# Mutational analysis of an antibody Fv against a Yersinia exported protein

The target was a putative exported protein from Yersinia, possibly a single domain of it.

Target sequence: MAQPYAQEITRAQSLNLQKVGTVSAQVFGSPMDIEAEIKRRANASGAPYYLIIMMSDSVYPGIWYANALLYK

Starting Fv, heavy chain (HC) and light chain (LC): VH: EVQLVESGGGLVQPGGSLRLSCAASGFTISKYSIHWVRQAPGKGLEWVARIREKAGETRYADSVKGRFTISADTSKNTAYLQMNSLRAEDTAVYYCAKLIDPQEDDLEDVWGQGTLVTVSS VL: DIQMTQSPSSLSASVGDRVTITCRASQDIGGYYNNGVAWYQQKPGKAPKLLIYWADILDSGVPSRFSGSGSGTDFTLTISSLQPEDFATYYCQQERKGLYTFGQGTKVEIK

Predicted complex (target, then binder):
């Protein structure tokens, strides 16, 4: 890929990094679909690392929401 | 500065009606969910209602369905709780709140200071 | 409706103690990562203050002695070293299908 790739990290890995923002996403589909979309938005942010802190369809089954913290 | 201010509380007889207001500043209420949460004297917190005005969605606790109506006036940046057929058990401090919501990209939790509603003969 | 049951209803502890409060949902509250559980602190005469959201995310400005854990039906708030300002009532809160429910509260008293 020509564009930098944001890496998903664990909460433990985030403890030594600086939070630089957040991203959120919404898709209709499956957990895989929302995971792909939040990753795409993390890549677009330019941050090298992201941590997914919520991924849920609790409000409407089949409509997925996610939120992630961005780190450097 | 993000702020919510409730008003309209007071003394009302059983069977009566009262309308509470929740004036928002520092953000646009139509973009977010607004909630009412109440607390009876000496008791715990009880969620009452939610409006997500942009989506035209409302939700109510079973204890108030059919009696309470949550609404919003975006031109005044204000949410309302219309309370009808009031009962003694509706006596509480009523808080207006913006809660963290998975459908929203804002991670800010905001509460007003509350307004007291007393339902007594 | 999902009910949230907190335990204990009250407790007494000394400054410096580790305090654990649990909350049980009557059914799985959903979510693939972190479930939709929040923890609030409330002092007399004040509005509730958010401590933790989505089970284990510490709200901005909340001291690191507060932590959350859990998934599915069982959730825990821990205060690692109780301070005098932590004397308060604590509530868990969940969301499912746009419906919200608070636990009945846990009053933390200092001995």
């Amino acid at each position: 890929m020509a564009q930098p790739y944001a890496q998903e990290i664990t909460r433990a890995q985030s403890l030594n990094l600086q939070k630089v923002g957040t991203v959120s996403a919404q898709v209709f589909g499956s957990p895989m679909d929302i995971e792909a979309e939040i990753k795409r938005r993390a890549n677009a942010s330019g941050a090298p690392y992201y941590l997914i802190i919520m991924m849920s369809d609790s409000v409407y089954p089949g409509i997925w929401y996610a939120n992630a913290l961005l780190y450097k | 500065e993000v702020q919510l201010v409730e008003s309209g509380g007071g003394l009302v007889q059983p069977g009566g009606s009262l309308r509470l207001s929740c004036a928002a500043s520092g953000f646009t209420i139509s973009k977010y969910s607004i909630h009412w949460v109440r607390q009876a004297p000496g008791k715990g917190l009880e969620w009452v209602a939610r409006i997500r005005e942009k989506a035209g969605e409302t939700r109510y606790a079973d204890s108030v369905k059919g009696r309470f109506t949550i609404s919003a006036d975006t031109s005044k940046n204000t949410a309302y709780l219309q309370m009808n057929s009031l009962r003694a058990e509706d006596t509480a401090v009523y808080y207006c709140a913006k809660l963290i919501d998975p459908q929203e990209d804002d991670l800010e939790d905001v509460w007003g200071q509350g307004t007291l509603v007393t339902v007594s003969s | 409706d999902i009910q949230m049951t907190q335990s204990p209803s009250s407790l007494s502890a000394s400054v410096g103690d580790r305090v654990t409060i649990t909350c049980r949902a009557s059914q799985d509250i959903g979510g693939y990562y972190n479930n939709g559980v929040a923890w609030y602190q409330q002092k007399p005469g004040k509005a509730p203050k958010l401590l933790i959201y989505w089970a284990d995310i510490l709200d901005s400005g909340v001291p690191s002695r507060f932590s959350g854990s859990g998934s599915g039906t069982d959730f825990t708030l821990t205060i690692s070293s109780l301070q005098p300002e932590d004397f308060a009532t604590y509530y868990c809160q969940q969301e499912r299908k746009g419906l919200y429910t608070f636990g009945q509260g846990t009053k933390v008293e200092i001995k």

All structures and binding effects described here were computed, and only experiments could confirm them.

## The light-chain loops

The first variant, LC Y32W + I57R (numbered sequentially along each chain), used the starting design as its template. Tyr32 in CDR-L1 lay against target Pro31, Met55 and Trp64 and formed a backbone hydrogen bond with Met55, while Ile57 in CDR-L2 rested on target Ile53. Predicted binding was greatly reduced, and the complex could not be modelled reliably. Tryptophan may have fitted poorly, or arginine may have brought charge to a nonpolar contact.

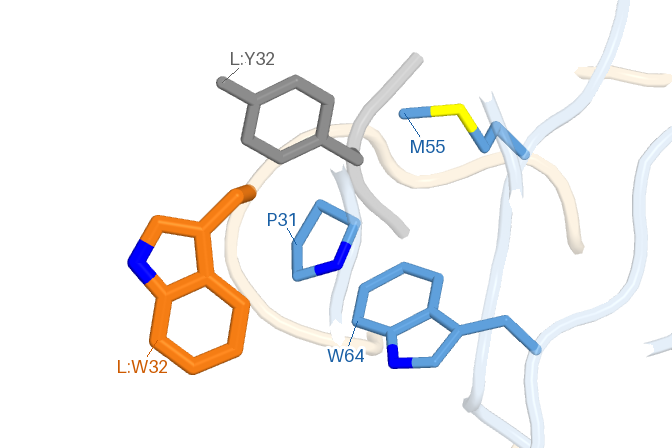
LC Y32W overlaid on the template pose, with the old side chain in gray, the new one in orange and target Pro31, Met55 and Trp64 in blue. Dashes in these pictures mark polar contacts in a single prediction; some don't hold up in repeat predictions, and the text doesn't count them.

LC Y32S + E95V replaced the same tyrosine along with CDR-L3 Glu95, which hydrogen-bonded to target Ser58. Again predicted binding was sharply reduced, with no dependable structure. Serine probably covered too little of the hydrophobic patch beneath Tyr32, although valine also removed a polar contact.

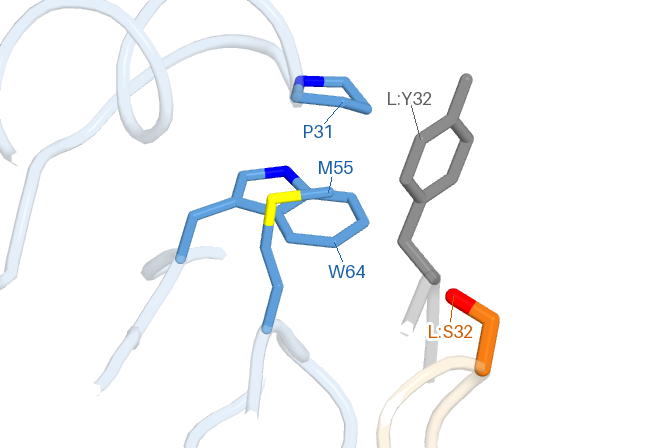
LC Y32S beside target Pro31, Met55 and Trp64.

In LC G31N + W54V, the glycine had only grazed target Met55 and Ser56, whereas the CDR-L2 tryptophan spread across target Ile53, Met54 and Asn67. Predicted binding was reduced and the placement of the Fv became uncertain. Valine was probably too small to replace a broad indole ring on this strand surface.

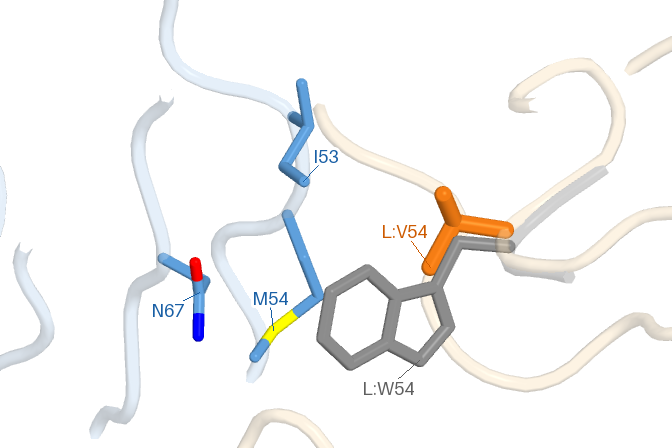
LC W54V overlaid on the template pose, near target Ile53, Met54 and Asn67.

## CDR-H3 and the light-chain loops

HC Q103Y + LC Y33N + LC K97R altered three loops. Gln103 lay against target Val59 and Tyr65 and hydrogen-bonded to the latter. Tyr33 covered target Ile52 and Met55, and the backbones of Tyr33 and Lys97 paired with those of target Met55 and Ser58, respectively. The result was a large reduction in predicted binding, without a credible pose. Losing the glutamine's combination of packing and hydrogen bonding was one possible cause.

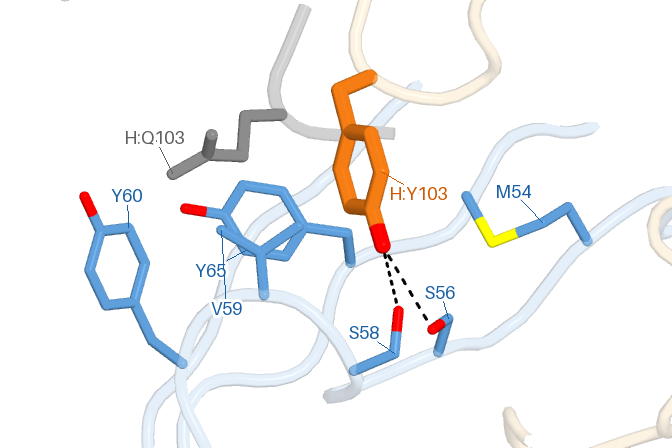
HC Q103Y near target Val59, Tyr60 and Tyr65.

HC L107Y + LC Y32R + LC N34D changed Tyr32 and two peripheral residues: Leu107, which brushed target Thr22 and Asn67, and Asn34, which lightly touched target Ile53. Predicted binding was reduced, and no binding mode was well defined. Arginine was presumably a poor substitute for an aromatic ring on the Pro31, Met55 and Trp64 patch of the target.

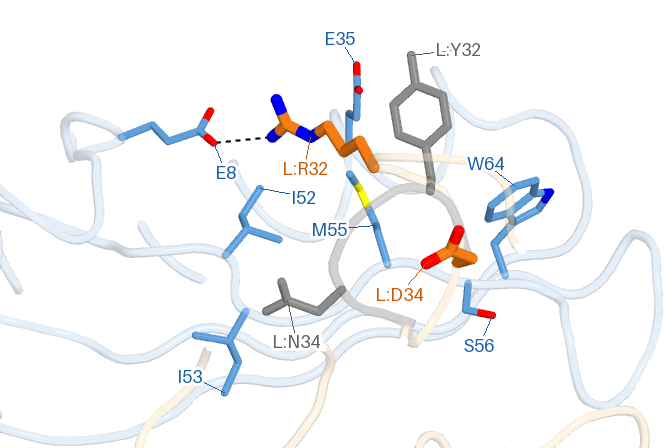
LC Y32R and N34D near target Ile52, Ile53, Met55 and Trp64.

LC G31Y + W54I revisited the glycine bordering target Met55 and the tryptophan over target Ile53 and Met54. This pair greatly reduced predicted binding and left the pose unresolved. As with valine, a branched aliphatic residue at position 54 may have supplied hydrophobicity without enough surface, though the bulk added at 31 could also have mattered.

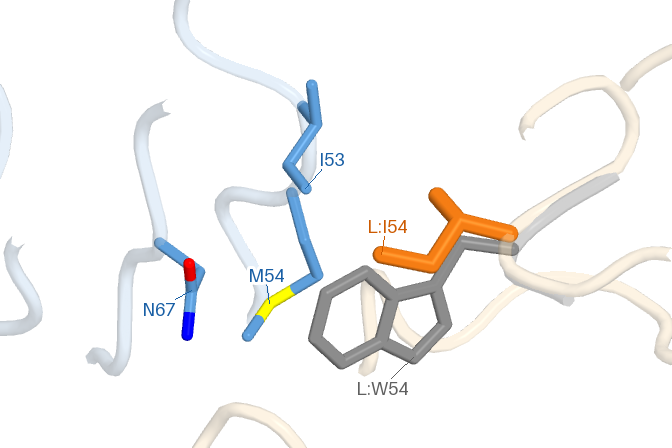
LC W54I overlaid on the template pose, near target Ile53, Met54 and Asn67.

LC G31E + Y33L + Y53F combined changes at Gly31, at Tyr33 over target Ile52 and Met55, and at framework Tyr53, which just reached target Ile53. Predicted binding was strongly reduced. No trustworthy complex emerged to show which mutation was responsible.

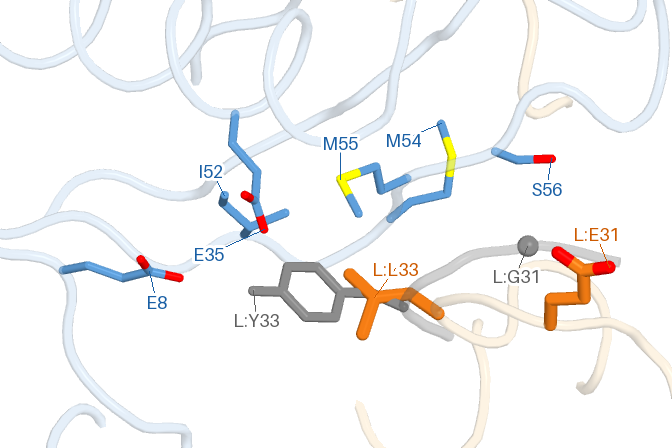
LC Y33L and G31E near target Ile52, Met54, Met55 and Ser56.

HC L107W + LC Y32S + LC N34D again altered Tyr32 and the marginal contacts of Leu107 and Asn34. Predicted binding was much reduced, and the Fv was not placed with confidence. Removal of the Tyr32 ring offered a sufficient explanation, so little could be inferred about tryptophan at HC 107.

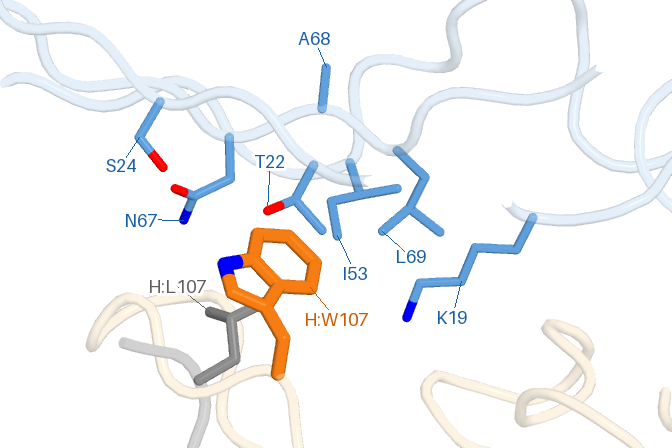
HC L107W near target Thr22, Ser24, Asn67 and Leu69.

LC G31T + Y32T + E95V replaced the adjacent glycine and tyrosine at target Met55 and the glutamate bonded to target Ser58. A large reduction in predicted binding followed, with no reliable pose. Threonine, like serine, probably left most of the tyrosine's patch uncovered.

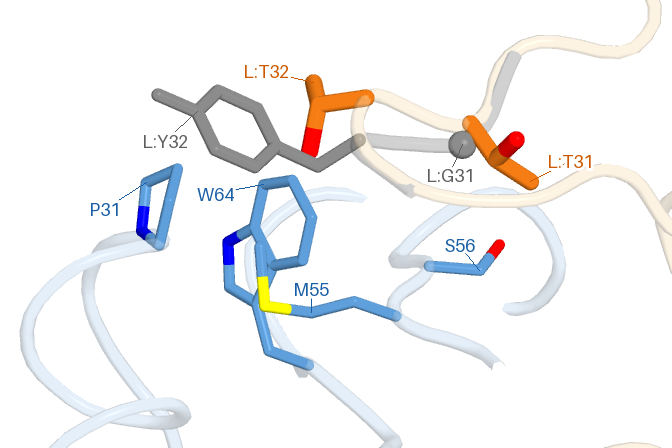
LC Y32T and G31T beside target Pro31, Met55, Ser56 and Trp64.

LC G31R + Y33D placed opposite charges on either side of Tyr32, where the original residues had met target Ile52, Met55 and Ser56. Predicted binding was greatly reduced, and the modelled arrangement was uncertain. Aspartate's short side chain may have held its charge too close to a nonpolar surface.

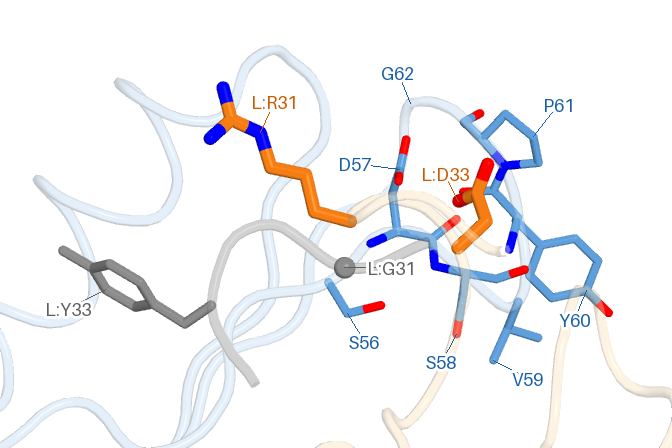
LC Y33D and G31R overlaid on the template pose, with target Ser56 through Gly62.

HC P102I + LC G31M + LC Y33K changed the same CDR-L1 positions and the CDR-H3 proline that rested on target Met54. Predicted binding was improved, and this variant became the template. Ile102 kept the Met54 contact and also reached target Val59. Lys33 lay against target Ile52, probably through its long aliphatic stem, while Met31 made no persistent contact. The backbone hydrogen bonds from LC 32 and 33 to target Met55 were lost, as was the packing of position 33 on that residue. Wider hydrophobic coverage by Ile102 may have compensated, but its effect was not isolated.

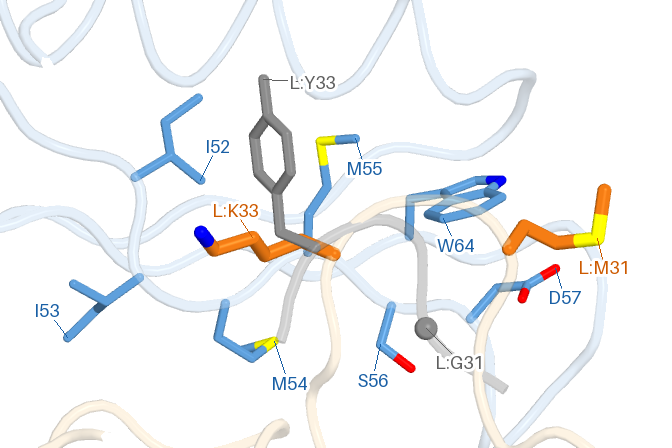
LC Y33K and G31M near target Ile52, Met54, Met55 and Ser56.

On this template, HC Q103R + LC G30S replaced the glutamine at target Val59 and Tyr65 and a glycine with no lasting target contact. Predicted binding was sharply reduced, with no convincing pose. Arginine, like tyrosine earlier, may have been too large to reproduce the glutamine's fit, although serine could also have restricted the CDR-L1 backbone.

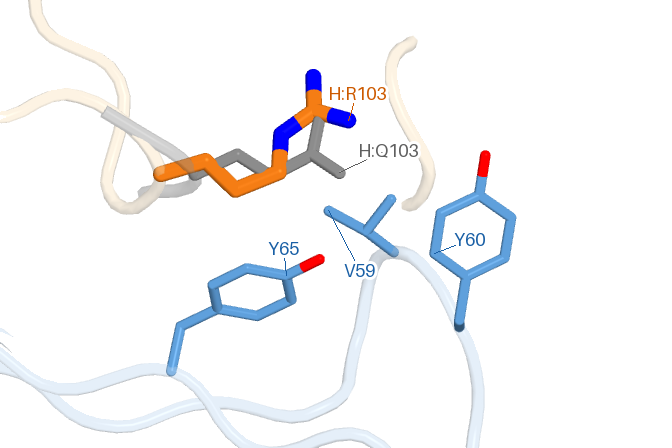
HC Q103R beside target Val59, Tyr60 and Tyr65.

HC S33A + HC Q103R + LC Y32I joined a change at a CDR-H1 serine that made no regular contact to replacements of Gln103 and of Tyr32, which still lay on target Pro31, Met55 and Trp64. This combination greatly reduced predicted binding and gave no dependable complex. Either contact residue could have accounted for the loss.

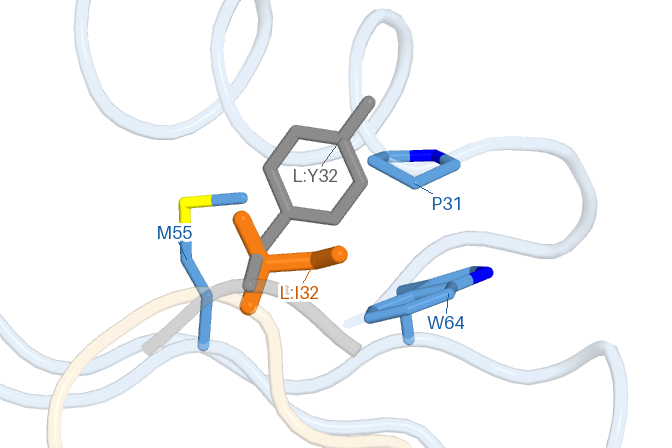
LC Y32I beside target Pro31, Met55 and Trp64.

LC Y32M + K33I + W54N replaced Tyr32, the lysine on target Ile52, and the tryptophan on target Ile53, Met54 and Asn67. Predicted binding was heavily reduced and the pose was poorly defined. Removing both aromatic rings probably stripped away much of the light chain's packing surface.

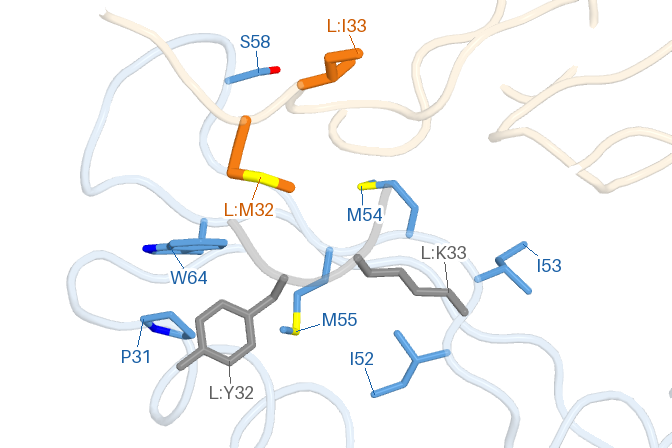
LC K33I and Y32M overlaid on the template pose, near target Pro31, Ile52, Met55 and Trp64.

## CDR-L3 and the neighboring loops

LC E95I + G98D was confined to CDR-L3, where Glu95 hydrogen-bonded to target Ser58 and Gly98 skimmed target Val59. Predicted binding was greatly improved, and the variant became the template. Neither new residue touched the target consistently. Instead, HC Ile102 left target Met54 and gained Ser56 and Tyr65, and HC Asp105 formed a backbone-mediated hydrogen bond with target Ser24. Hydrogen bonds from HC Arg59 to target Tyr60 and from LC Asn35 to target Ser56 disappeared.

The benefit therefore seemed indirect, perhaps arising from a reseating of the loops, and could not be assigned to either mutation. It also suggested that the earlier E95V variants had suffered mainly from losing Tyr32.

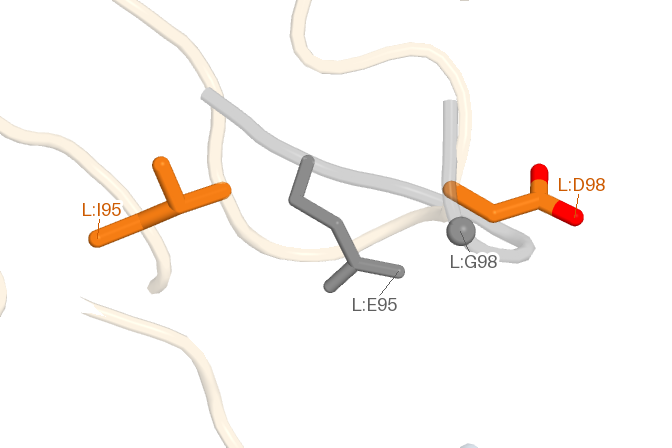
LC E95I and G98D, with the previous binder overlaid on the new pose and no target residue near enough to be drawn.

HC I102W + LC N34I + LC D56W followed. Ile102 sat against target Ser56, Val59 and Tyr65, Asn34 now hydrogen-bonded to the backbone of target Ile53, and CDR-L2 Asp56 formed a salt bridge with target Arg11. Predicted binding was greatly reduced, without a reliable structure. Tryptophan may have overfilled the space at HC 102, and the light-chain mutations removed the side chains needed for those polar interactions.

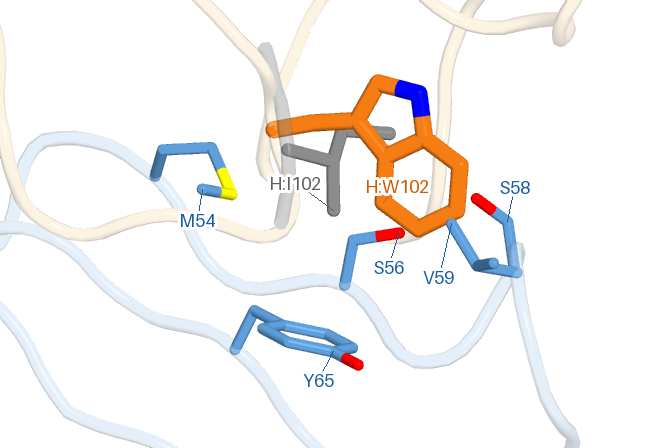
HC I102W overlaid on the template pose, near target Ser56, Val59 and Tyr65.

## The interface as a whole

The best design carried HC P102I and LC G31M + Y33K + E95I + G98D. Its predicted binding was greatly improved over the start, and its interface was modelled with confidence.

Final sequence: VH: EVQLVESGGGLVQPGGSLRLSCAASGFTISKYSIHWVRQAPGKGLEWVARIREKAGETRYADSVKGRFTISADTSKNTAYLQMNSLRAEDTAVYYCAKLIDIQEDDLEDVWGQGTLVTVSS VL: DIQMTQSPSSLSASVGDRVTITCRASQDIGMYKNNGVAWYQQKPGKAPKLLIYWADILDSGVPSRFSGSGSGTDFTLTISSLQPEDFATYYCQQIRKDLYTFGQGTKVEIK

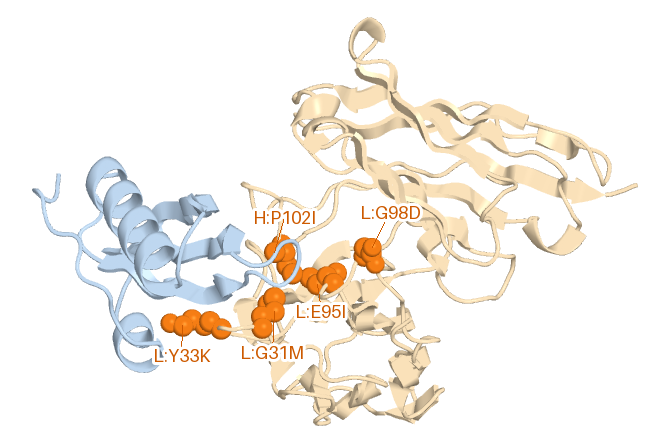
The final complex, with the target in pale blue, the Fv in pale orange and side chains that differ from the start as orange spheres.

The predictions favored a light chain that covered the target strand from Ile52 to Ser56. In the final model, LC Tyr32 and Lys33 again formed backbone hydrogen bonds with target Met55. Lys33 lay along target Ile52, Met54 and Met55, and LC Met31 reached target Met54 and Ser56, so long, flexible side chains appeared to suit both positions. Two aromatics seemed central: LC Tyr32 on target Pro31, Met55 and Trp64, and LC Trp54 on target Ile53 and Met54, with a hydrogen bond to Asn67. LC Tyr53 and Ile57 added cover on target Ile53.

On the heavy chain, the models favored a medium-sized hydrophobic residue at 102 and glutamine at 103, both against target Val59 and Tyr65, with Leu107 on target Thr22 and Asn67. They also retained polar links from LC Asp56 to target Arg11, LC Asn34 to the target Ile53 backbone, and HC Glu57 to target Tyr60. In CDR-L3, isoleucine at 95 with aspartate at 98 was preferred despite making no steady contact, while Arg96 lay against target Ser58.

The predictions argued against replacing LC Tyr32, shrinking LC Trp54, enlarging HC Gln103, or placing tryptophan at HC 102 or a short polar residue at LC 33. Because every variant combined mutations, these preferences remained inferences, best supported at LC Tyr32, where all of the varied replacements accompanied reduced predicted binding.